# Mutations in a nanobody directed at a Desulfovibrio RelE/StbE protein

The target is the mRNA interferase RelE/StbE from Desulfovibrio, a member of a family of bacterial toxins that cleave mRNA. The site lies toward its N-terminus and comprises a strand, two helical stretches and the loops between them. The binder is a 114-residue nanobody (VHH).

Target sequence: MLKRRVTKDADKAIDKMPDKQFCQIYDAMEALRVNPEPEDSKELISNIRPKRRRKDIGEYRIIYWYDDECLYIDVIGKRNDKEVYKQAKRKGII

Starting binder: QVQLQESGGGLVQAGGSLRLSCAASGSIDILDIAGWYRQAPGKQREFVAISFDNVRRPAGSVKGRFTISRDNAKNTVYLQMNSLEPEDTAVYYCNVKYRGQTYWGQGTQVTVSA

Predicted starting complex, target first:
Amino acid sequence: MLKRRVTKDADKAIDKMPDKQFCQIYDAMEALRVNPEPEDSKELISNIRPKRRRKDIGEYRIIYWYDDECLYIDVIGKRNDKEVYKQAKRKGII
Amino acid sequence: QVQLQESGGGLVQAGGSLRLSCAASGSIDILDIAGWYRQAPGKQREFVAISFDNVRRPAGSVKGRFTISRDNAKNTVYLQMNSLEPEDTAVYYCNVKYRGQTYWGQGTQVTVSA
Repeated sequence: MLKRRVTKDADKAIDKMPDKQFCQIYDAMEALRVNPEPEDSKELISNIRPKRRRKDIGEYRIIYWYDDECLYIDVIGKRNDKEVYKQAKRKGII
Repeated sequence: QVQLQESGGGLVQAGGSLRLSCAASGSIDILDIAGWYRQAPGKQREFVAISFDNVRRPAGSVKGRFTISRDNAKNTVYLQMNSLEPEDTAVYYCNVKYRGQTYWGQGTQVTVSA
């Protein structure tokens, strides 16, 4: 099972969610530690390496990647919010 | 295997305090994820608080009154419950995720009298 590393921005985003959505995101992150490529995840279209993936949970999106040891959570935010896209671009992951 | 034992429940008057403990047995490290849920009669089980990494988050309904903490040396997670109200009456369950497995305790009854 993979270790978990969450960026400060992703932690803040999770902390601001209503309780129900917080629990759903938390459960999804735990599932990703066991299987980081579930059928409902997809690779991001980007030339940037390591290749990032996305997983949607309701109105939220997790942008992440992983190696042999660790799951890295880069961005969490609303799927339709340009802020998730802007954060990913600012971090250089797309 | 992980076994969880909740303790610290009981009967308390409104405005009182209780501290729940959840001790994990075996040679394990519960530094990962631990939390508390509760179920009142006739209601669905609801989130109370969770701890992982540097996160210590109470549910909105108990924020400011309940605090989750942990003692990693004892593999124990705590729920400090202050300013208890009759609406807090429920069976409280510890929940731990460890090495991809989810464990639940048997529950401890908390009853808050007016």

Numbering is sequential along each chain and follows no antibody scheme. All structures and binding effects described here are computed predictions, not measurements. Every mutation is in the binder, and each variant is built on and compared with the reference, the best design up to that point.

## 1. Positions 33, 55, 99 and 100

This variant combines isoleucine 33 to leucine (CDR1), valine 55 to glutamate (CDR2), and arginine 99 to lysine and glycine 100 to arginine (CDR3). Ile33 rests against target Arg4, Tyr26 and Glu30, while the other three only graze the target.

Against the reference, the combination likely loses on binding and is dropped. No reliable complex is obtained, and no single mutation can be blamed.

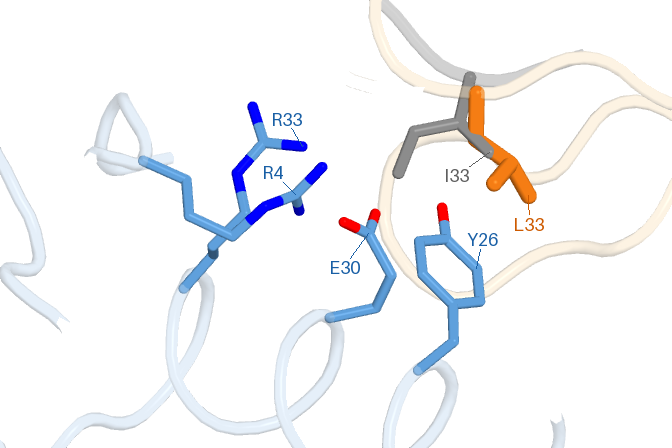
Isoleucine 33 to leucine near target Arg4, Tyr26 and Glu30, with the old side chain gray, the new one orange and target residues blue. These views use one predicted model apiece and draw its polar contacts as dashes; the text counts only contacts that most of the models share.

## 2. Position 57

The mutation is arginine 57 to isoleucine, in CDR2. The arginine hydrogen-bonds to the backbone of target Ile14, Asp15 and Met17, forms a salt bridge with Asp19 and lies against Phe22.

With isoleucine present, predicted binding is diminished, and the reference stands. The model finds no dependable pose, plausibly because isoleucine cannot supply the side-chain hydrogen bonds this polar patch invites.

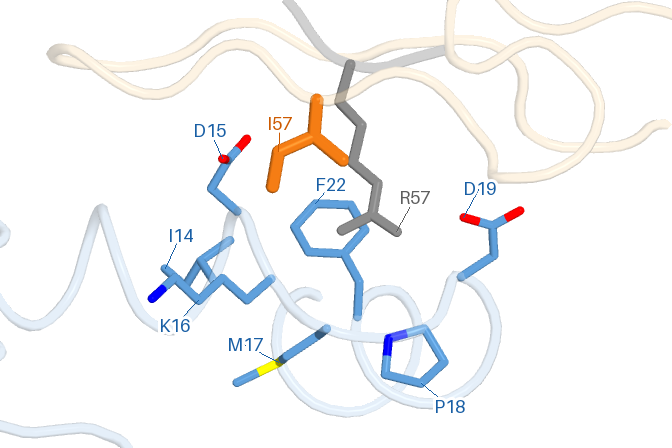
Arginine 57 to isoleucine beside target Ile14 through Asp19 and Phe22.

## 3. Position 52

The mutation is phenylalanine 52 to tyrosine, in CDR2. The phenylalanine contacts target Arg4, Phe22, Tyr26 and Met29.

Applied to this binder, tyrosine is predicted to be beneficial, and the variant becomes the reference. Tyr52 retains only Arg4 and Tyr26. Binder Arg57 also loses its bond to the target Asp15 backbone, and binder Lys97 its salt bridge to target Asp27. The contacts do not explain the gain.

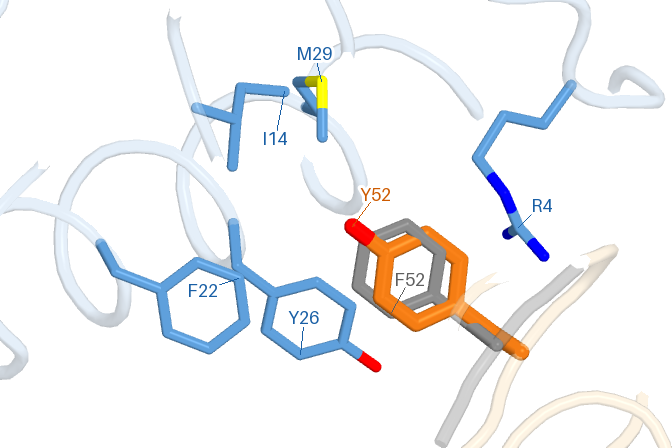
Phenylalanine 52 to tyrosine among target Arg4, Phe22, Tyr26 and Met29.

## 4. Position 33

The mutation is isoleucine 33 to valine. In the reference, the isoleucine touches target Tyr26 and Glu30.

The computed effect on binding is positive, and valine is carried forward. Val33 keeps Tyr26 and releases Glu30. A smaller nonpolar group may fit more comfortably beside that carboxylate.

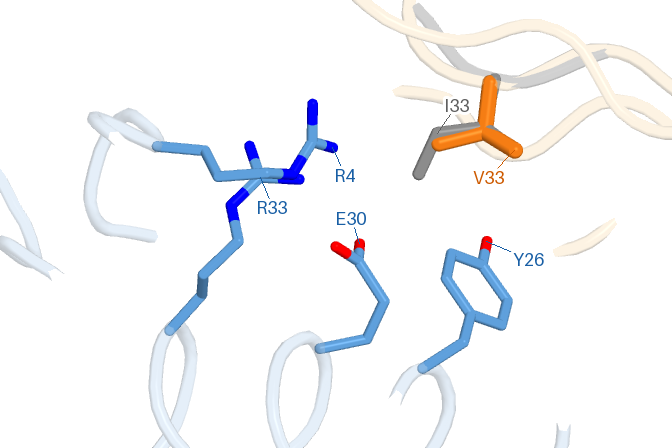
Isoleucine 33 to valine near target Tyr26 and Glu30.

## 5. Position 57

The mutation is arginine 57 to tyrosine. The arginine now bonds to the backbone of target Ile14 and Met17, pairs with Asp19 and contacts Phe22.

The predicted result is much poorer binding, so arginine stays. Tyr57 hydrogen-bonds to target Asp19 and the Met17 and Asp19 backbone, and lies against Asp19 and Phe22; binder Tyr52 gains target Met29. The new bonds may not repay the lost salt bridge in this background.

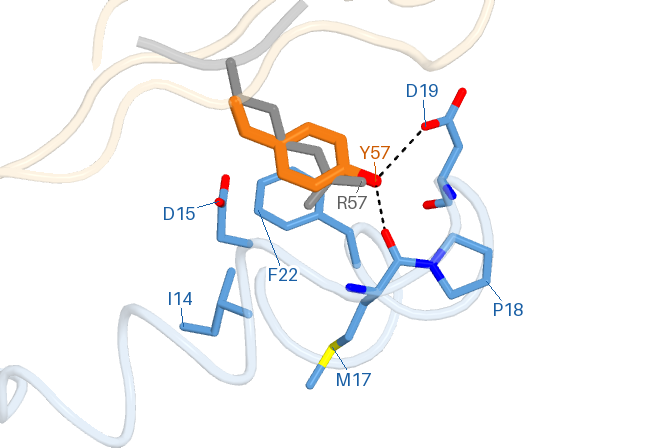
Arginine 57 to tyrosine beside target Met17, Asp19 and Phe22.

## 6. Positions 33 and 52

This variant combines valine 33 to tyrosine with tyrosine 52 to phenylalanine. Both original residues touch target Tyr26, and Tyr52 also meets Arg4.

With these mutations, the binder is expected to hold the target far more loosely, and neither is kept. No credible pose emerges. Crowding by a ring at 33 is plausible, as the starting design accommodates Phe52, but the mutations are not separated here.

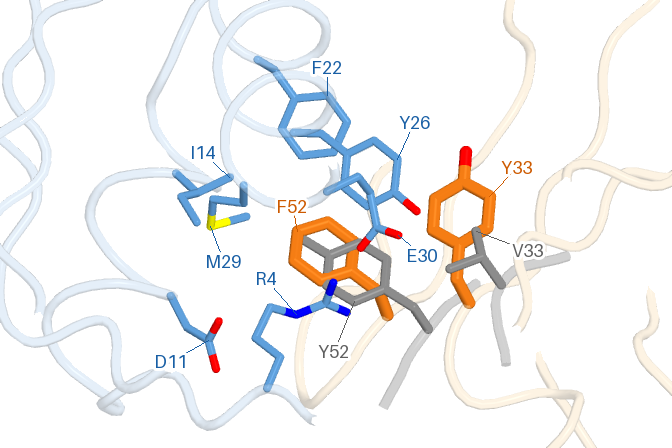
Valine 33 to tyrosine and tyrosine 52 to phenylalanine near target Arg4, Phe22, Tyr26 and Glu30.

## 7. Position 52

The mutation is tyrosine 52 to valine, replacing the ring that rests on target Arg4 and Tyr26.

Against the reference, valine likely loses by a wide margin and is discarded. Val52 reaches only Tyr26. Binder Val33 and Ile50 lose target Tyr26, and binder Phe47 loses target Phe22, despite scattered gains elsewhere. Valine is probably too small to support the surrounding packing.

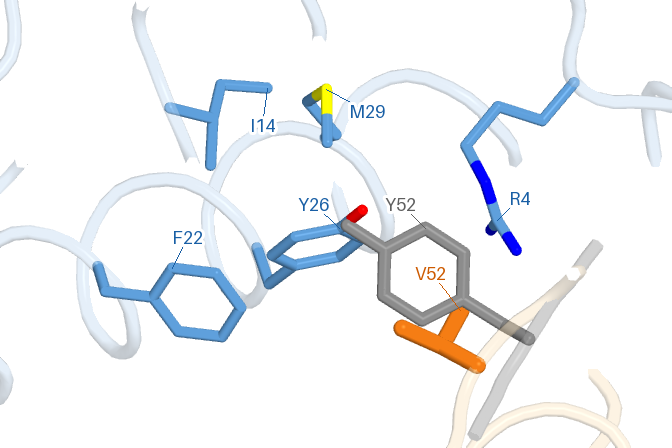
Tyrosine 52 to valine near target Arg4, Phe22 and Tyr26.

## 8. Positions 32 and 53

This variant combines aspartate 32 to tyrosine (CDR1) with aspartate 53 to glutamate (CDR2). Both aspartates form salt bridges with target Arg4. Asp32 also pairs with target Arg33 and sits near the like-charged Glu30.

With both mutations present, modelled binding is greatly diminished, and the aspartates stay. The complex cannot be placed reliably. Removing the charge at 32 is a plausible cause, although the longer acid at 53 may contribute.

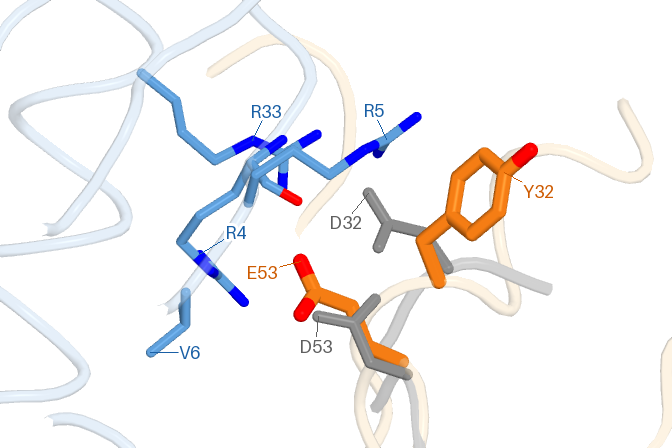
Aspartate 32 to tyrosine and aspartate 53 to glutamate near target Arg4 and Arg33.

## 9. Position 55

The mutation is valine 55 to histidine. The valine has no persistent contact with the target.

Histidine is predicted to be detrimental to binding and is not retained. It touches and hydrogen-bonds to target Asp11, but binder Asp32 and Tyr52 both lose target Arg4. The new bond may pull the binder away from more useful interactions.

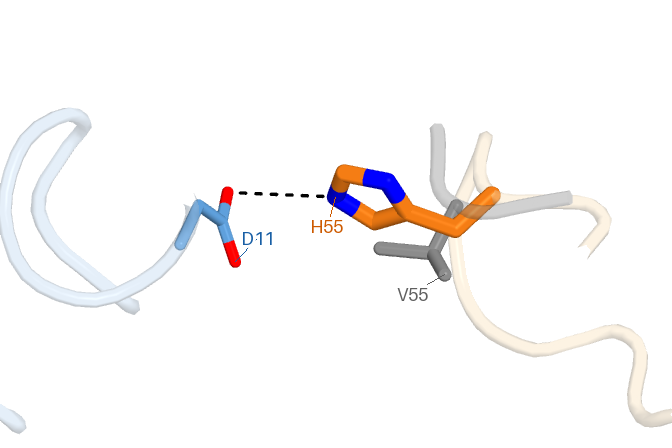
Valine 55 to histidine beside target Asp11.

## 10. Positions 52 and 57

This variant combines tyrosine 52 to phenylalanine with arginine 57 to tyrosine. Tyr52 contacts target Arg4 and Tyr26, while Arg57 engages the Ile14 and Met17 backbone, Asp19 and Phe22.

The computed effect on binding is positive, and the pair enters the reference. Phe52 regains target Phe22 and Met29. Tyr57 bonds as in variant 5 and additionally packs against target Ile14. Binder Asp53 exchanges its Arg4 salt bridge for contact with target Arg5 and a bond to the Val6 backbone. Binder Val55 also reaches Val6, while binder Phe47 leaves target Asp19 and Cys23.

Only the hydroxyl at 52 distinguishes this design from variant 5, so the positions appear coupled. Without it, both rings may settle better around target Phe22.

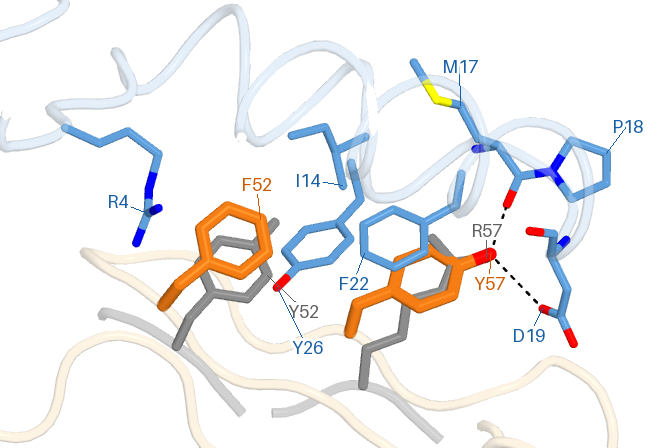
Tyrosine 52 to phenylalanine and arginine 57 to tyrosine near target Ile14, Asp19, Phe22 and Tyr26.

## 11. Position 50

The mutation is isoleucine 50 to aspartate, in CDR2. The isoleucine lies against target Phe22 and Tyr26.

The prediction is for much poorer binding, and isoleucine stays. The binder adopts a different pose, in which Asp50 pairs with target Arg5. Burying a carboxylate against aromatic rings is costly, which probably disfavors the original arrangement.

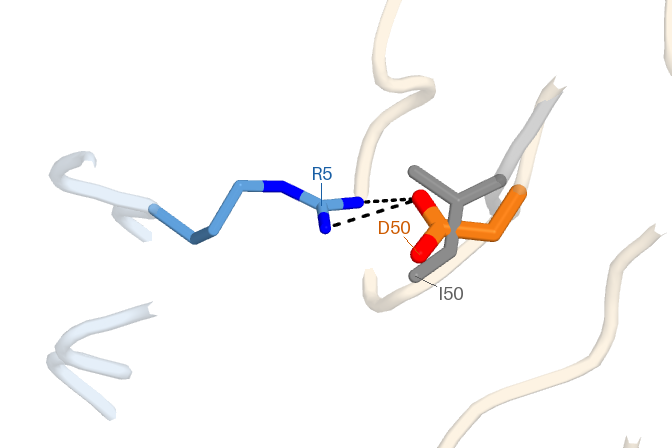
Isoleucine 50 to aspartate near target Arg5, with the old binder superposed on the variant.

## 12. Position 33

The mutation is valine 33 to lysine. The valine touches target Tyr26.

With lysine adopted, the binder is expected to bind far more loosely, so the reference is unchanged. No trustworthy pose results. Although target Glu30 is nearby, a long cation may be crowded here and repelled by target Arg4 and Arg33.

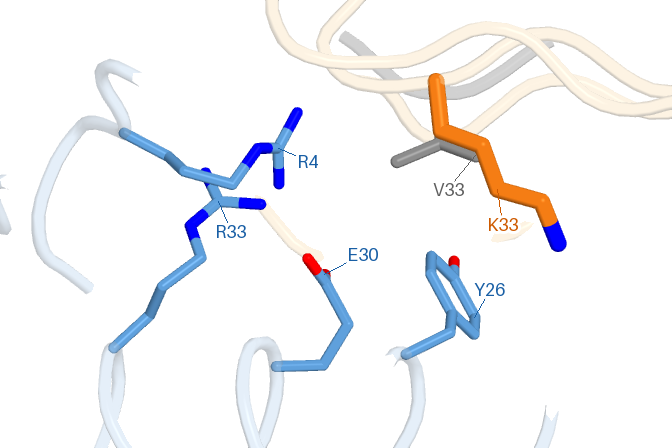
Valine 33 to lysine, overlaid on the reference pose near target Arg4, Tyr26, Glu30 and Arg33.

## 13. Position 52

The mutation is phenylalanine 52 to methionine. The ring contacts target Arg4, Phe22, Tyr26 and Met29.

Against the reference, methionine likely loses heavily and is set aside. It keeps these partners except Phe22, while binder Phe47 recovers target Asp19 and Cys23. Together with the valine result, this suggests that a rigid aromatic ring matters beyond hydrophobicity alone.

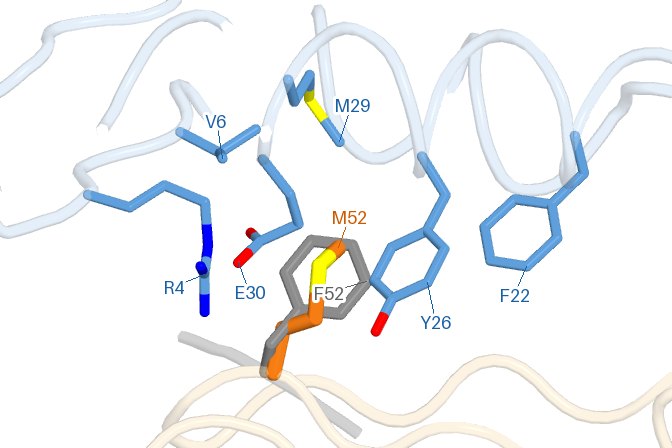
Phenylalanine 52 to methionine among target Arg4, Phe22, Tyr26 and Met29.

## 14. Position 57

The mutation is tyrosine 57 to histidine. The tyrosine packs against target Ile14, Asp19 and Phe22, with hydrogen bonds to Met17 and Asp19.

With histidine present, predicted binding is diminished, and tyrosine remains. His57 touches target Ile14, Asp15 and Phe22, and binder Val55 gains target Asp11. The hydrogen bonds disappear, probably because the shorter side chain cannot span the gap.

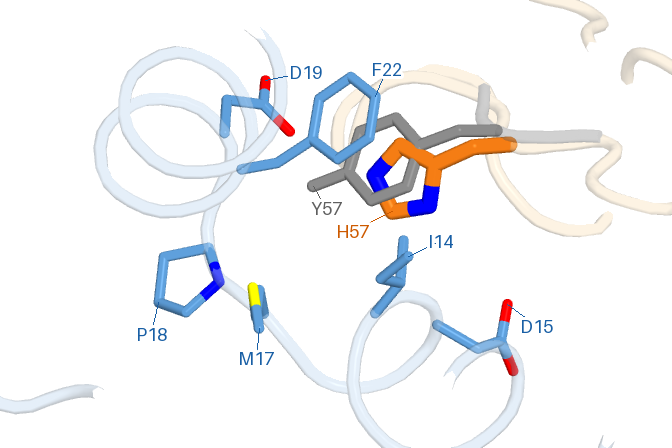
Tyrosine 57 to histidine beside target Ile14, Asp15, Met17, Asp19 and Phe22.

## 15. Positions 30, 31, 54 and 58

This variant combines isoleucine 30 to glutamate and leucine 31 to isoleucine (CDR1) with asparagine 54 to isoleucine and proline 58 to glutamate (CDR2). Binder residues 30 and 31 make no lasting target contact. Asn54 brushes target Val6 and Asp11, and Pro58 brushes Asp19.

The set is predicted to be beneficial and becomes the reference. Ile54 packs against target Val6, Lys8 and Asp11, while the other three remain peripheral. Binder Val33 loses target Tyr26, and binder Phe47 loses target Phe22. Added nonpolar contact at 54 could explain the gain, but no variant isolates it.

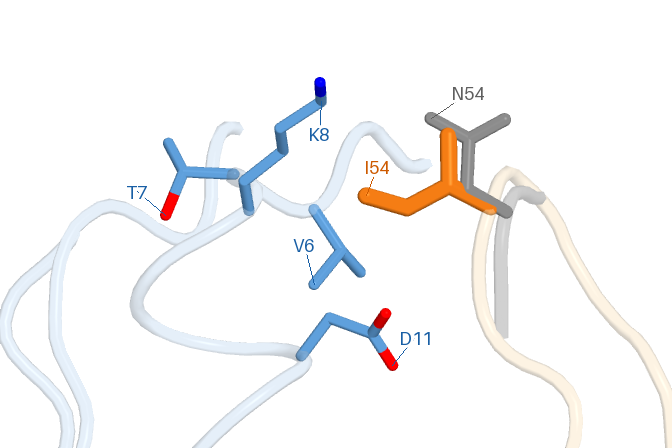
Asparagine 54 to isoleucine near target Val6, Lys8 and Asp11.

## 16. Position 59

The mutation is alanine 59 to proline, in CDR2. The alanine only grazes target Asp19.

The computed effect on binding is strongly negative, and alanine stays. No convincing complex forms. Proline may distort the backbone beside binder Gly60, which hydrogen-bonds to target Asp19.

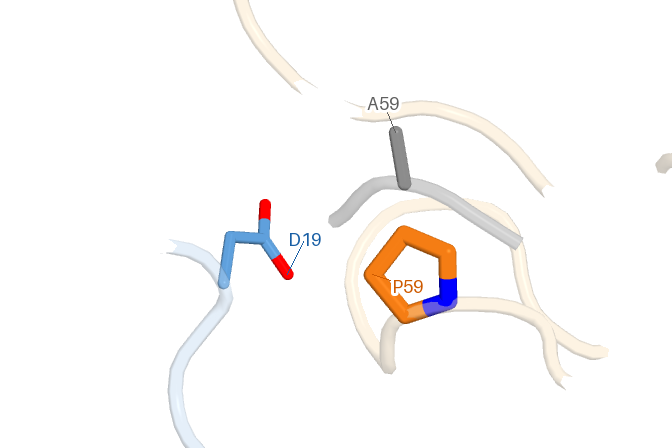
Alanine 59 to proline beside target Asp19.

## What the target favors

The best design is variant 15, which is predicted to bind far better than the starting nanobody and has a confidently modelled interface. It differs from the start by Glu30, Ile31, Val33, Ile54, Tyr57 and Glu58.

Final binder: QVQLQESGGGLVQAGGSLRLSCAASGSIDEIDVAGWYRQAPGKQREFVAISFDIVRYEAGSVKGRFTISRDNAKNTVYLQMNSLEPEDTAVYYCNVKYRGQTYWGQGTQVTVSA

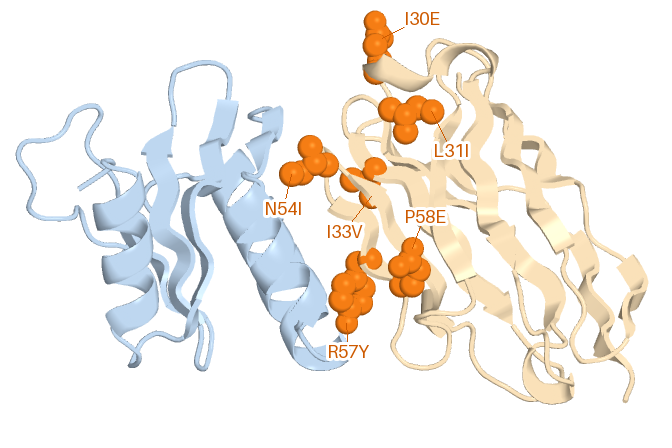
The complete complex, with the target pale blue, the binder pale orange and side chains that differ from the start shown as orange spheres.

The predictions favor an interface carried mainly by CDR2. Binder Ile50 and Phe52 cover target Phe22 and Tyr26, with position 50 best kept nonpolar and 52 aromatic. Position 57 suits a long hydrogen-bond donor that reaches target Met17 and Asp19. Its best partner at 52 varies: Arg57 is favored with Tyr52, and Tyr57, in the better pairing, with Phe52.

Around this core, binder Ile54 and Val55 provide nonpolar contact near target Val6 and Asp11, and binder Asp53 bonds to the Val6 backbone. Binder Asp32 pairs with target Arg4 and Arg33, binder Lys97 with target Glu30, and the binder Gly60 backbone bonds to target Asp19. Position 33 does best with a small nonpolar residue.

The predictions disfavor aspartate at 50, lysine at 33, nonaromatic residues at 52, isoleucine or histidine at 57, histidine at 55 and proline at 59. A new hydrogen bond or salt bridge does not by itself improve predicted binding, particularly when established contacts are given up to form it.